The target is a DUF3888 domain-containing protein from Bacillaceae, possibly just one domain of it: MLTKKLLLLFFGMSLIAGIDSAESKVSQAAVTAKPLEDLSIYFLTPYITKSVLNYYGEKSGSQWWKAKIINVKNLEQGSYYHFLVTVQVETFQGAHNPPYAKDVMTFHIKNDRITLIRYQHYKEKSSPSPRSQSRH

The starting design is an 81-residue minibinder: MNIKDQFDLLDMLIRMLKNIVEKDKDKNGDDDDDDKAFIKELKKMLKEAKKNPNDPSVMKKLLERLMKILGKFKKRKDADQ

A model of the two together, with the target as the first chain:
Amino acid sequence: MLTKKLLLLFFGMSLIAGIDSAESKVSQAAVTAKPLEDLSIYFLTPYITKSVLNYYGEKSGSQWWKAKIINVKNLEQGSYYHFLVTVQVETFQGAHNPPYAKDVMTFHIKNDRITLIRYQHYKEKSSPSPRSQSRH
Amino acid sequence: MNIKDQFDLLDMLIRMLKNIVEKDKDKNGDDDDDDKAFIKELKKMLKEAKKNPNDPSVMKKLLERLMKILGKFKKRKDADQ
């Protein structure tokens, strides 16, 4: 949790399992798409979490899940490590009200430097429980 | 995600890993050389995969190699703890 090695460790287990299960010849680009998406989201996880908390407020208890990459853009040619990666997540507060927003984040990535450049919030229908904000 | 997006993500990840490997070194010359060789191999395999975009075998091997370097970091962390 405190180091990048811990984050790499967690993701490596999930990604290895994905490759073993996807040995089909039918859709060959699809064989590598999910493991590669998972690995990319793994590297973005601290930045997604920070972006969500910054948007909702650090005391909101906001969390996210179901991240997916919806756009990838290579900005340069030549010595090429400027990228825009757009990630969509579902956000929620607490365990009993998922999901209640789809949020879209665009990150600028240069080697290991990652900066949020756009945050788009798409509110979903309200939670059925009005007391989800606070238990008391 | 189309094959072009996958090539761009791979290029991004290989560069991120190179930077992490270089910063994460604490100095075993042998480990340093092995990690640098893996990164160089990943770059070569990506270049080859781009030449044959309809052949998944190079892409699958590239991902397998990428997972091996991540697994190496996992084993090193377990040994340190």

The site combines a hydrophobic helical face on the target (Leu36, Leu39, Phe43) with strand residues (Ile69, Val72, Phe83, Ile109), bordered by Thr32 and by a polar loop carrying Asn111 and Asp112. The binder lays helix 1 across this surface, with helix 3 alongside. All structures and outcomes here are computer predictions, untested by experiment.

## Mutant 1: N19R, G71A

Let's talk about N19R and G71A. In helix 1, Asn19 rests against the target's Asn111 and Asp112, while Gly71 in helix 3 has no steady partner. The pair helps predicted binding and becomes the incumbent, the best design so far, on which new mutants are built.

Arg19 keeps both neighbors, and Ala71 reaches target Phe11. A positive charge near aspartate could help, as could replacing a flexible glycine in a helix.

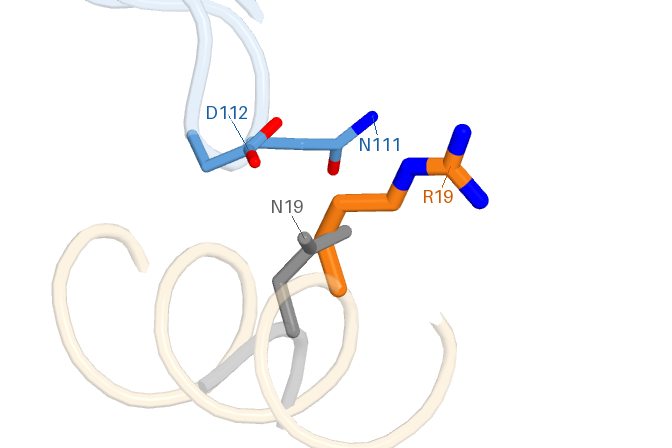
N19R beside target Asn111 and Asp112, with the old side chain gray, the new one orange and target residues blue. These views use one predicted model apiece and draw its polar contacts as dashes; the text goes by what most predictions agree on, which may be fewer bonds.

## Mutant 2: L13E, I20V, L66A

Leu13 sits on the target's Leu39 and Phe43, Ile20 grazes its Asp112, and Leu66 touches its Leu39. Here the substitutions lower computed binding sharply.

The binder shifts, Ala66 loses contact, and Glu13 hydrogen-bonds to target Ser40. Those bonds probably cannot repay the cost of placing a carboxylate among hydrophobic side chains.

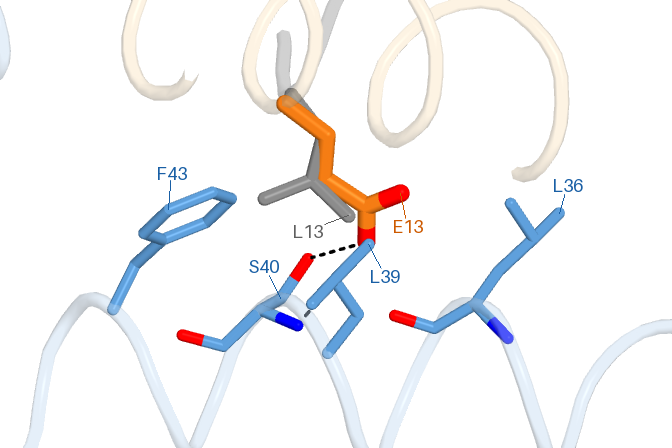
L13E with target Leu36, Leu39, Ser40 and Phe43.

## Mutant 3: I20Q, D55Q, L70Y

Ile20 only brushes target Asp112, loop residue Asp55 has no stable contact, and Leu70 meets target Leu7, Leu39 and Phe43. This variant roughly keeps its predicted affinity, so the incumbent stays.

Neither glutamine engages the target, and Tyr70 retains only Phe43. These positions seem fairly tolerant.

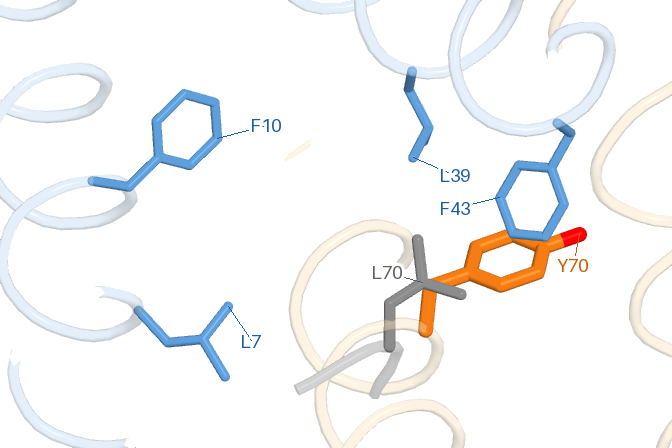
L70Y with target Leu7, Phe10, Leu39 and Phe43.

## Mutant 4: D8T, L13V

In helix 1, Asp8 hydrogen-bonds to target Asn74, and Leu13 covers target Leu39 and Phe43. With both substituted, modelled binding is weaker than the incumbent's.

Thr8 trades the hydrogen bond for packing against the target's Val72, Asn74 and Phe83, while Val13 holds only Phe43. Valine is shorter than leucine and less comfortable in a helix, which makes it a plausible culprit.

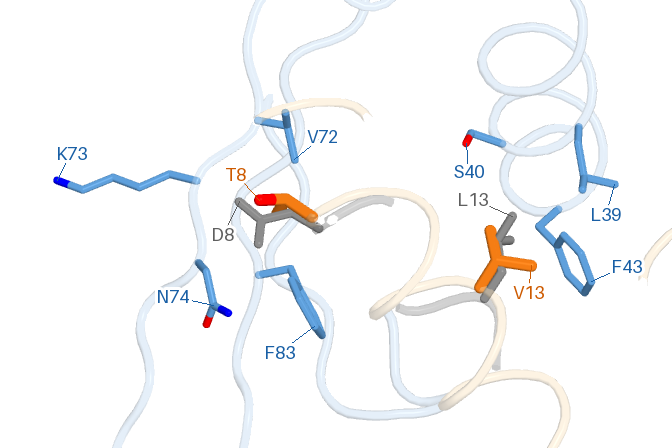
D8T and L13V with target Leu39, Phe43, Val72, Asn74 and Phe83.

## Mutant 5: M1F, F73L

Next come Met1, lying against target Ala33 and Glu37, and Phe73, which skims target Leu7. Substituting them hurts predicted binding.

Phe1 keeps the same partners, Leu73 has none, and binder Lys74 loses target Leu8. These small changes don't clearly explain the drop.

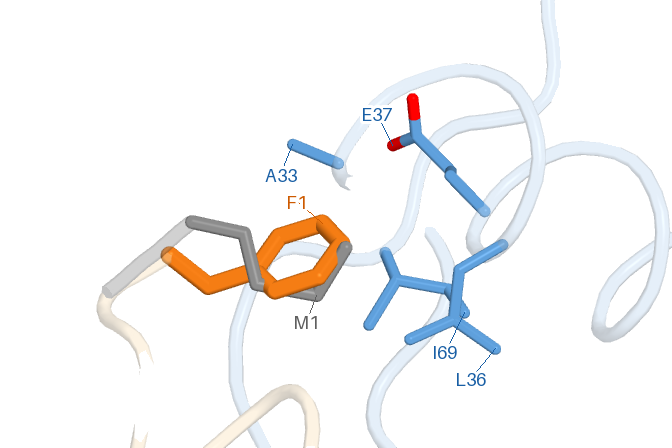
M1F with target Ala33, Leu36, Glu37 and Ile69.

## Mutant 6: R15H, K60A, L62G

Arg15 leans on the target's Tyr81 and Phe83, Lys60 grazes its Ile19 and Thr32, and Leu62 has no steady target contact. Here computed binding falls a long way.

His15 adds a hydrogen bond to the backbone of target Asn111, but the binder moves and Asp8 loses its bond to target Asn74. Glycine at 62 may also destabilize helix 3.

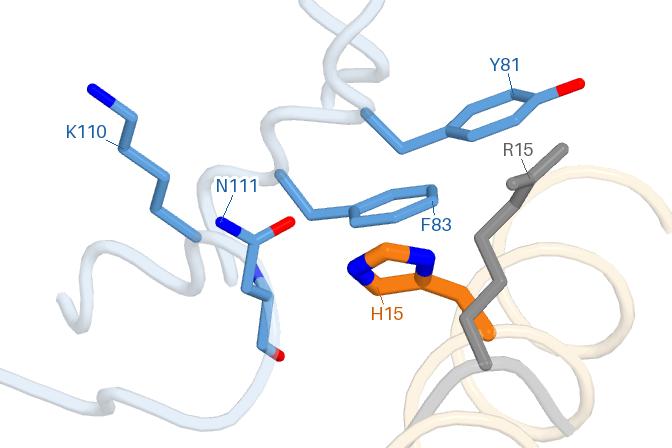
R15H with target Tyr81, Phe83, Lys110 and Asn111.

## Mutant 7: P56Y, K60Y, F73S

Along helix 3, Pro56 touches target Gln28, while Lys60 lightly meets target Ile19 and Thr32, and Phe73 skims target Leu7. The variant loses much of its predicted affinity.

Tyr56 contacts the target's Gln28 and Ala29, Tyr60 its Val31 and Thr32, and Ser73 nothing steadily. The binding position changes, perhaps to accommodate the two bulky rings.

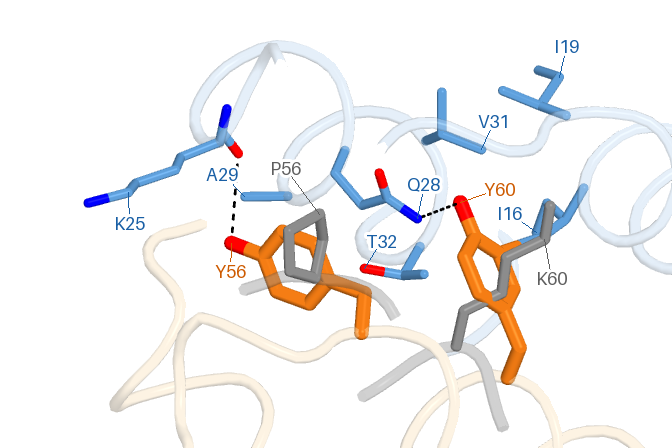
P56Y and K60Y with target Gln28, Ala29, Val31 and Thr32.

## Mutant 8: D8T, K43E, L63F

Asp8 hydrogen-bonds to target Asn74, Lys43 in helix 2 has no steady partner, and Leu63 in helix 3 only grazes target Thr32, Pro35, Leu36 and Leu39. This mutant's modelled binding is stronger than the incumbent's, and it takes over with all three substitutions.

Phe63 settles onto the target's Pro35, Leu36 and Leu39, plausibly filling space that leucine left open. Thr8 again lies against target Val72, Asn74 and Phe83, and Glu43 stays out of contact. No single substitution can take the credit, but the result casts more suspicion on L13V in mutant 4.

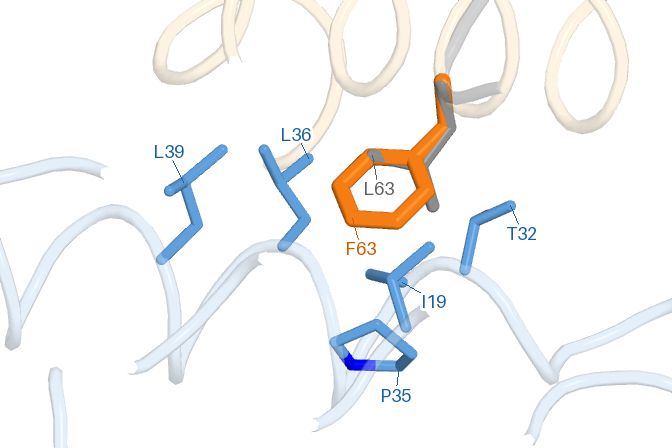
L63F, with the old binder laid onto the new pose, beside target Thr32, Pro35, Leu36 and Leu39.

## Mutant 9: Q6M, L13V

Consider Q6M with L13V. Gln6 hydrogen-bonds to the target's Thr32 and touches its Ala33 and Leu36, while Leu13 rests on its Leu39 and Phe43. The pair badly hurts predicted binding.

Met6 cannot supply that hydrogen bond and also loses Leu36. Val13 retains both partners, though it may fit them less snugly.

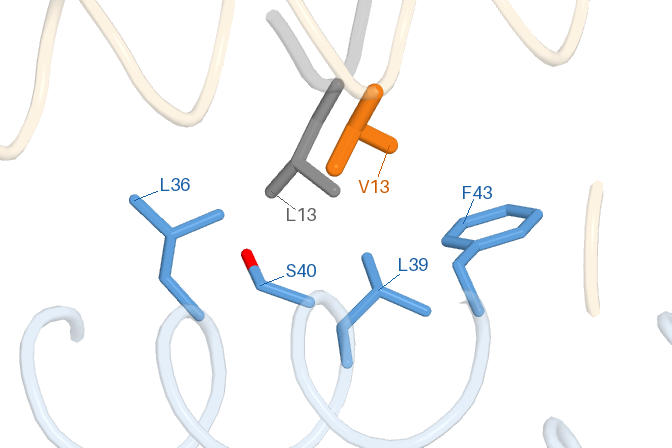
L13V with target Leu36, Leu39, Ser40 and Phe43.

## Mutant 10: L13F, M16E

Leu13 contacts target Leu39 and Phe43, and a helical turn later Met16 spans target Phe43, Asn111 and Asp112. Here the substitutions lower computed binding steeply.

Phe13 additionally reaches the target's Leu36 and Ser40, but the binder shifts, and Glu16 loses Phe43 and barely meets the loop. The ring may be too large, and glutamate is probably repelled by Asp112.

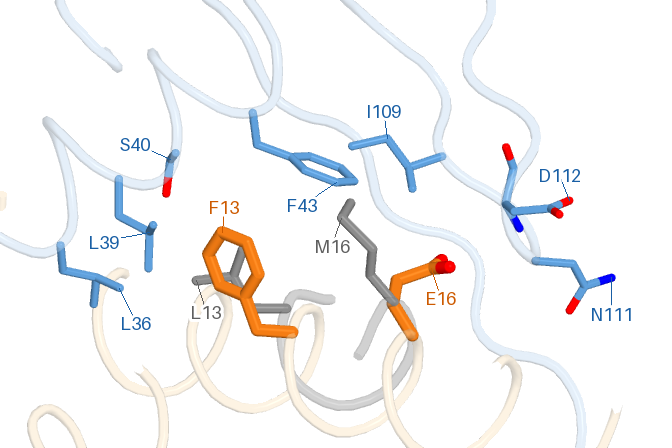
L13F and M16E with target Leu39, Phe43, Asn111 and Asp112.

## Mutant 11: D11A, R19N

Asp11 touches target Phe83, and Arg19 lies against target Asn111 and Asp112. The variant keeps about the same predicted affinity and is not carried forward.

In a shifted pose, Ala11 meets target Tyr80 and Phe83, and Asn19 hydrogen-bonds to the backbone of target Asn111. These gains may offset Met16 leaving that loop and Lys23 losing its salt bridge to target Asp112. Arginine at 19 looks dispensable, at least alongside Ala11.

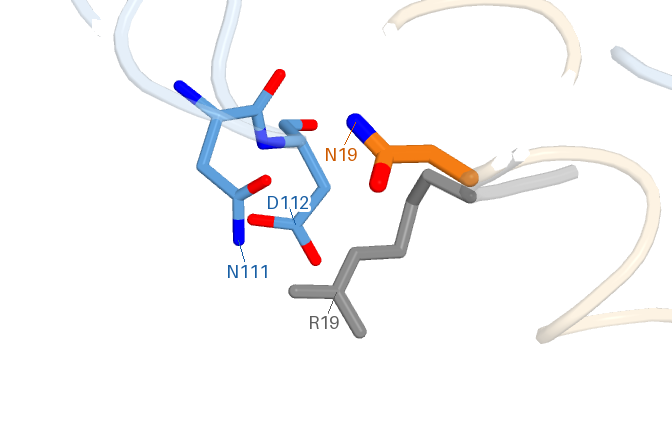
R19N with target Asn111 and Asp112.

## Mutant 12: D5T, L13V

Asp5 sits against target Val72, and Leu13 against target Leu39 and Phe43. Modelled binding for this mutant is far weaker than the incumbent's.

Thr5 hardly reaches Val72, while Val13 keeps its neighbors. L13V has now accompanied losses with different partner substitutions, suggesting that leucine's shape or helix preference matters.

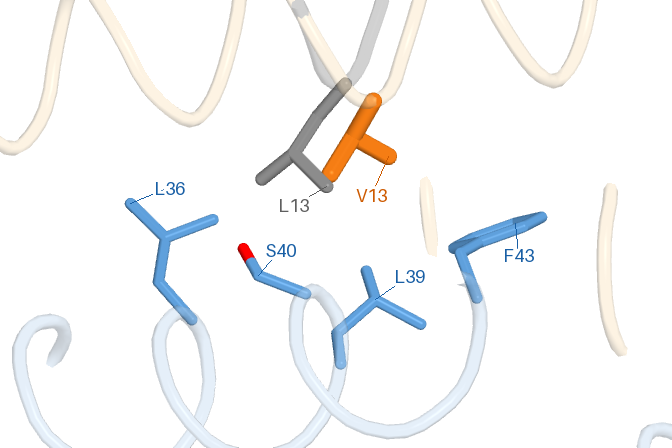
L13V beside target Leu36, Leu39, Ser40 and Phe43.

## Mutant 13: M1I, D5I, D24E

Now take Met1, on target Ala33 and Glu37, Asp5, on target Val72, and Asp24, in a loop without steady contacts. These substitutions hurt predicted binding severely.

Both isoleucines inherit the old partners, yet Thr8 loses target Asn74 and Met16 loses target Asn111 and Asp112. The contacts leave the size of the drop unexplained.

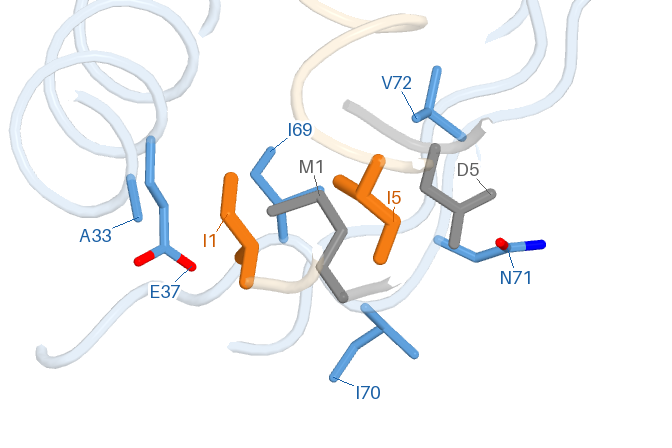
M1I and D5I with target Ala33, Glu37, Ile69 and Val72.

## Mutant 14: Q6M, D11A, R15N

Gln6 hydrogen-bonds to the target's Thr32, Asp11 touches its Phe83, and Arg15 its Tyr81. Here the substitutions lower computed binding.

Ala11 and Asn15 keep those partners, and Asn15 adds a hydrogen bond to target Asn111's backbone. Met6 still touches Thr32 but without the hydrogen bond, a likely cost shared with mutant 9.

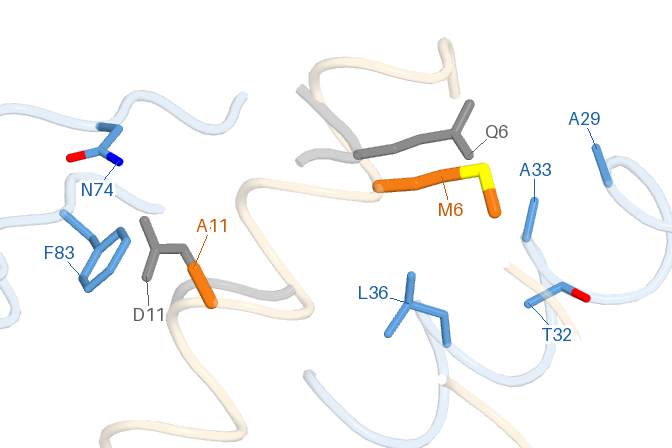
Q6M and D11A with target Thr32, Ala33, Leu36 and Phe83.

## Mutant 15: D24L, K60E, K74H

Asp24 and Lys74 have no steady target contacts, and Lys60 just brushes target Thr32. The variant loses predicted affinity.

Glu60 touches target Val31, binder Met59 loses target Thr32, and Leu24 and His74 remain unengaged. With so little changing at the interface, altered charge or binder stability may be responsible.

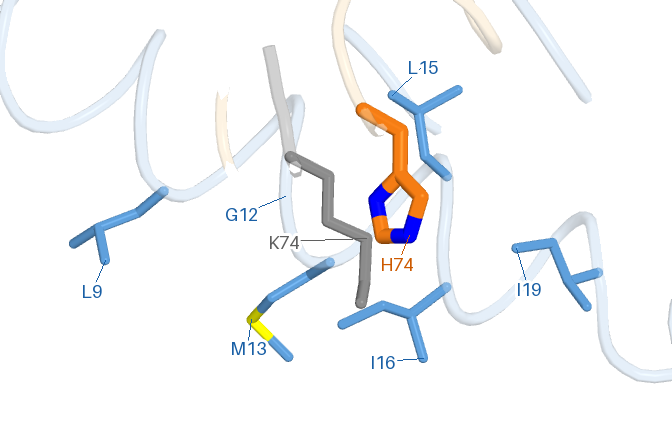
K74H with target Leu9, Met13, Leu15 and Ile16.

## Mutant 16: M1I, T8H, I20Y

Met1 contacts the target's Ala33 and Glu37, Thr8 its Val72, Asn74 and Phe83, and Ile20 grazes its Asp112. Against the incumbent, modelled binding is much weaker.

The binder repositions, with Ile1 adding target Ile69 and Tyr20 finding target Leu7, while His8 loses Phe83. Histidine may be too bulky for the spot threonine occupies.

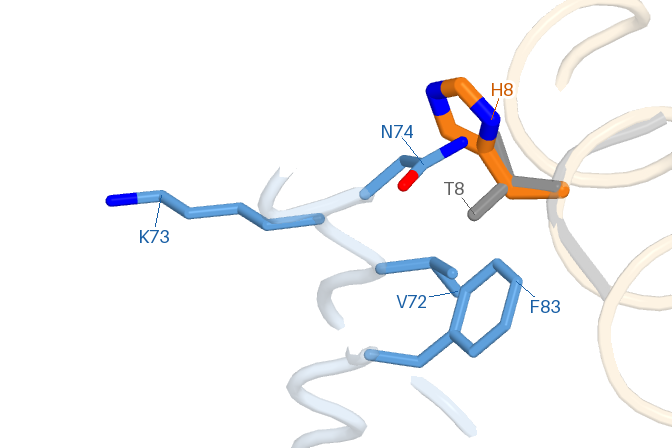
T8H with target Val72, Lys73, Asn74 and Phe83.

## Mutant 17: M16Y, P56F, R76D

Let's look at Met16, which bridges target Phe43, Asn111 and Asp112, together with Pro56, barely at target Gln28, and Arg76, which has no steady partner. Substituting them greatly hurts predicted binding.

Tyr16 keeps the same neighbors and Phe56 meets target Gln28 and Ala29, so contacts offer little explanation. As in mutant 7, an aromatic replaces a proline that may help start helix 3.

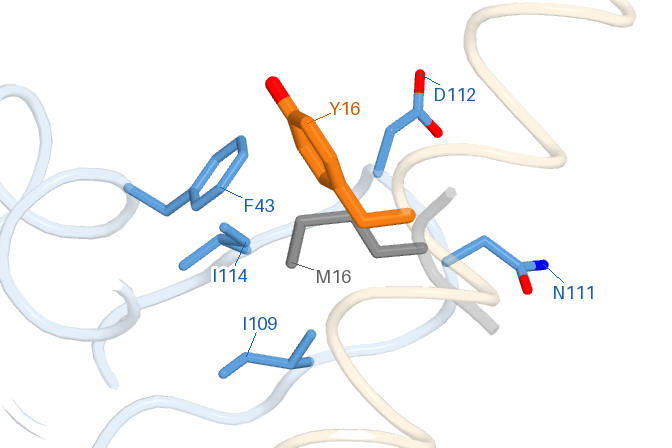
M16Y with target Phe43, Ile109, Asn111 and Asp112.

## Mutant 18: Q6D, M67V, R76I

Gln6 hydrogen-bonds to target Thr32 and lies over target Ala33 and Leu36. Met67 skims target Ile16 and Leu39, and Arg76 makes no stable contact. Here computed binding drops drastically.

No reliable complex emerges, so new contacts cannot be assigned. Aspartate may be too short and too charged to replace glutamine, and two beta-branched residues could weaken helix 3.

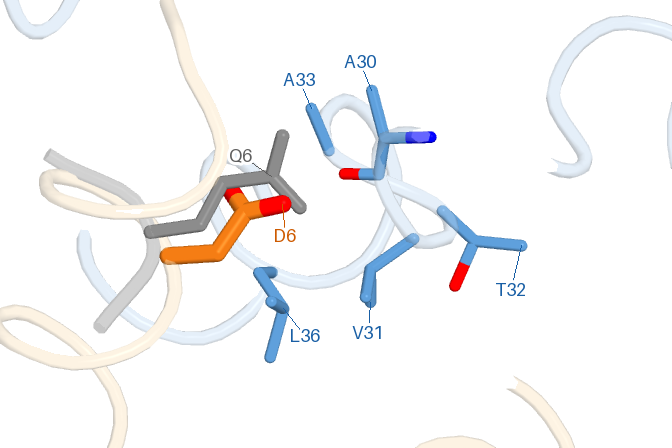
Q6D with target Thr32, Ala33 and Leu36.

## Mutant 19: L9R, R15I, K77F

Leu9 nestles among the target's Leu36, Ile69 and Val72, Arg15 touches its Tyr81, and Lys77 has no steady partner. The variant suffers a large loss of predicted affinity.

Its placement is too uncertain to read contacts from. Forcing a long, charged arginine into a hydrophobic cluster is the likeliest cause.

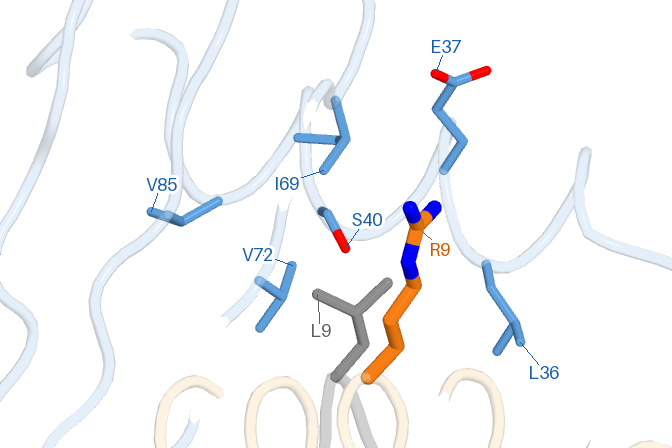
L9R with target Leu36, Ile69, Val72 and Val85.

## What the target wants

The best design overall is mutant 8, carrying D8T, N19R, K43E, L63F and G71A: MNIKDQFTLLDMLIRMLKRIVEKDKDKNGDDDDDDKAFIKELEKMLKEAKKNPNDPSVMKKLFERLMKILAKFKKRKDADQ

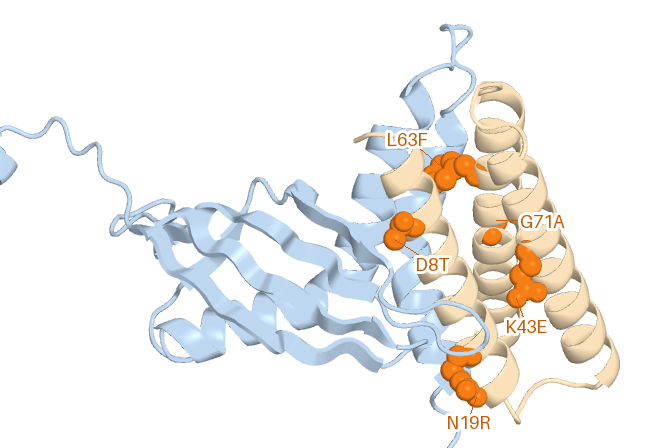
The final complex, target pale blue and binder pale orange, with side chains that differ from the start as orange spheres.

Its interface is confidently modelled, and its predicted binding is far better than the starting design's. Since substitutions always came in groups, individual preferences remain inferences.

The predictions favor a hydrophobic stripe on helix 1: Leu9 against target Leu36, Ile69 and Val72, Met12 against target Phe83 and Ile109, Leu13 against target Leu39 and Phe43, and flexible Met16 between target Phe43 and the Asn111 loop. Helix 3 supports it with aromatic Phe63 over target Pro35, Leu36 and Leu39, followed by Leu66 and Leu70.

Around this core, they favor Gln6 hydrogen-bonding to target Thr32 and compact Thr8 beside target Val72 and Phe83. Arg19 and Lys23 complement target Asp112, although that edge appears adaptable.

They disfavor charge at binder positions 9, 13 and 16, valine or phenylalanine at 13, replacing Met1 or Gln6, and aromatics at 56. Extra contacts or hydrogen bonds alone do not ensure better predicted binding, so preserve the fit of the hydrophobic core first.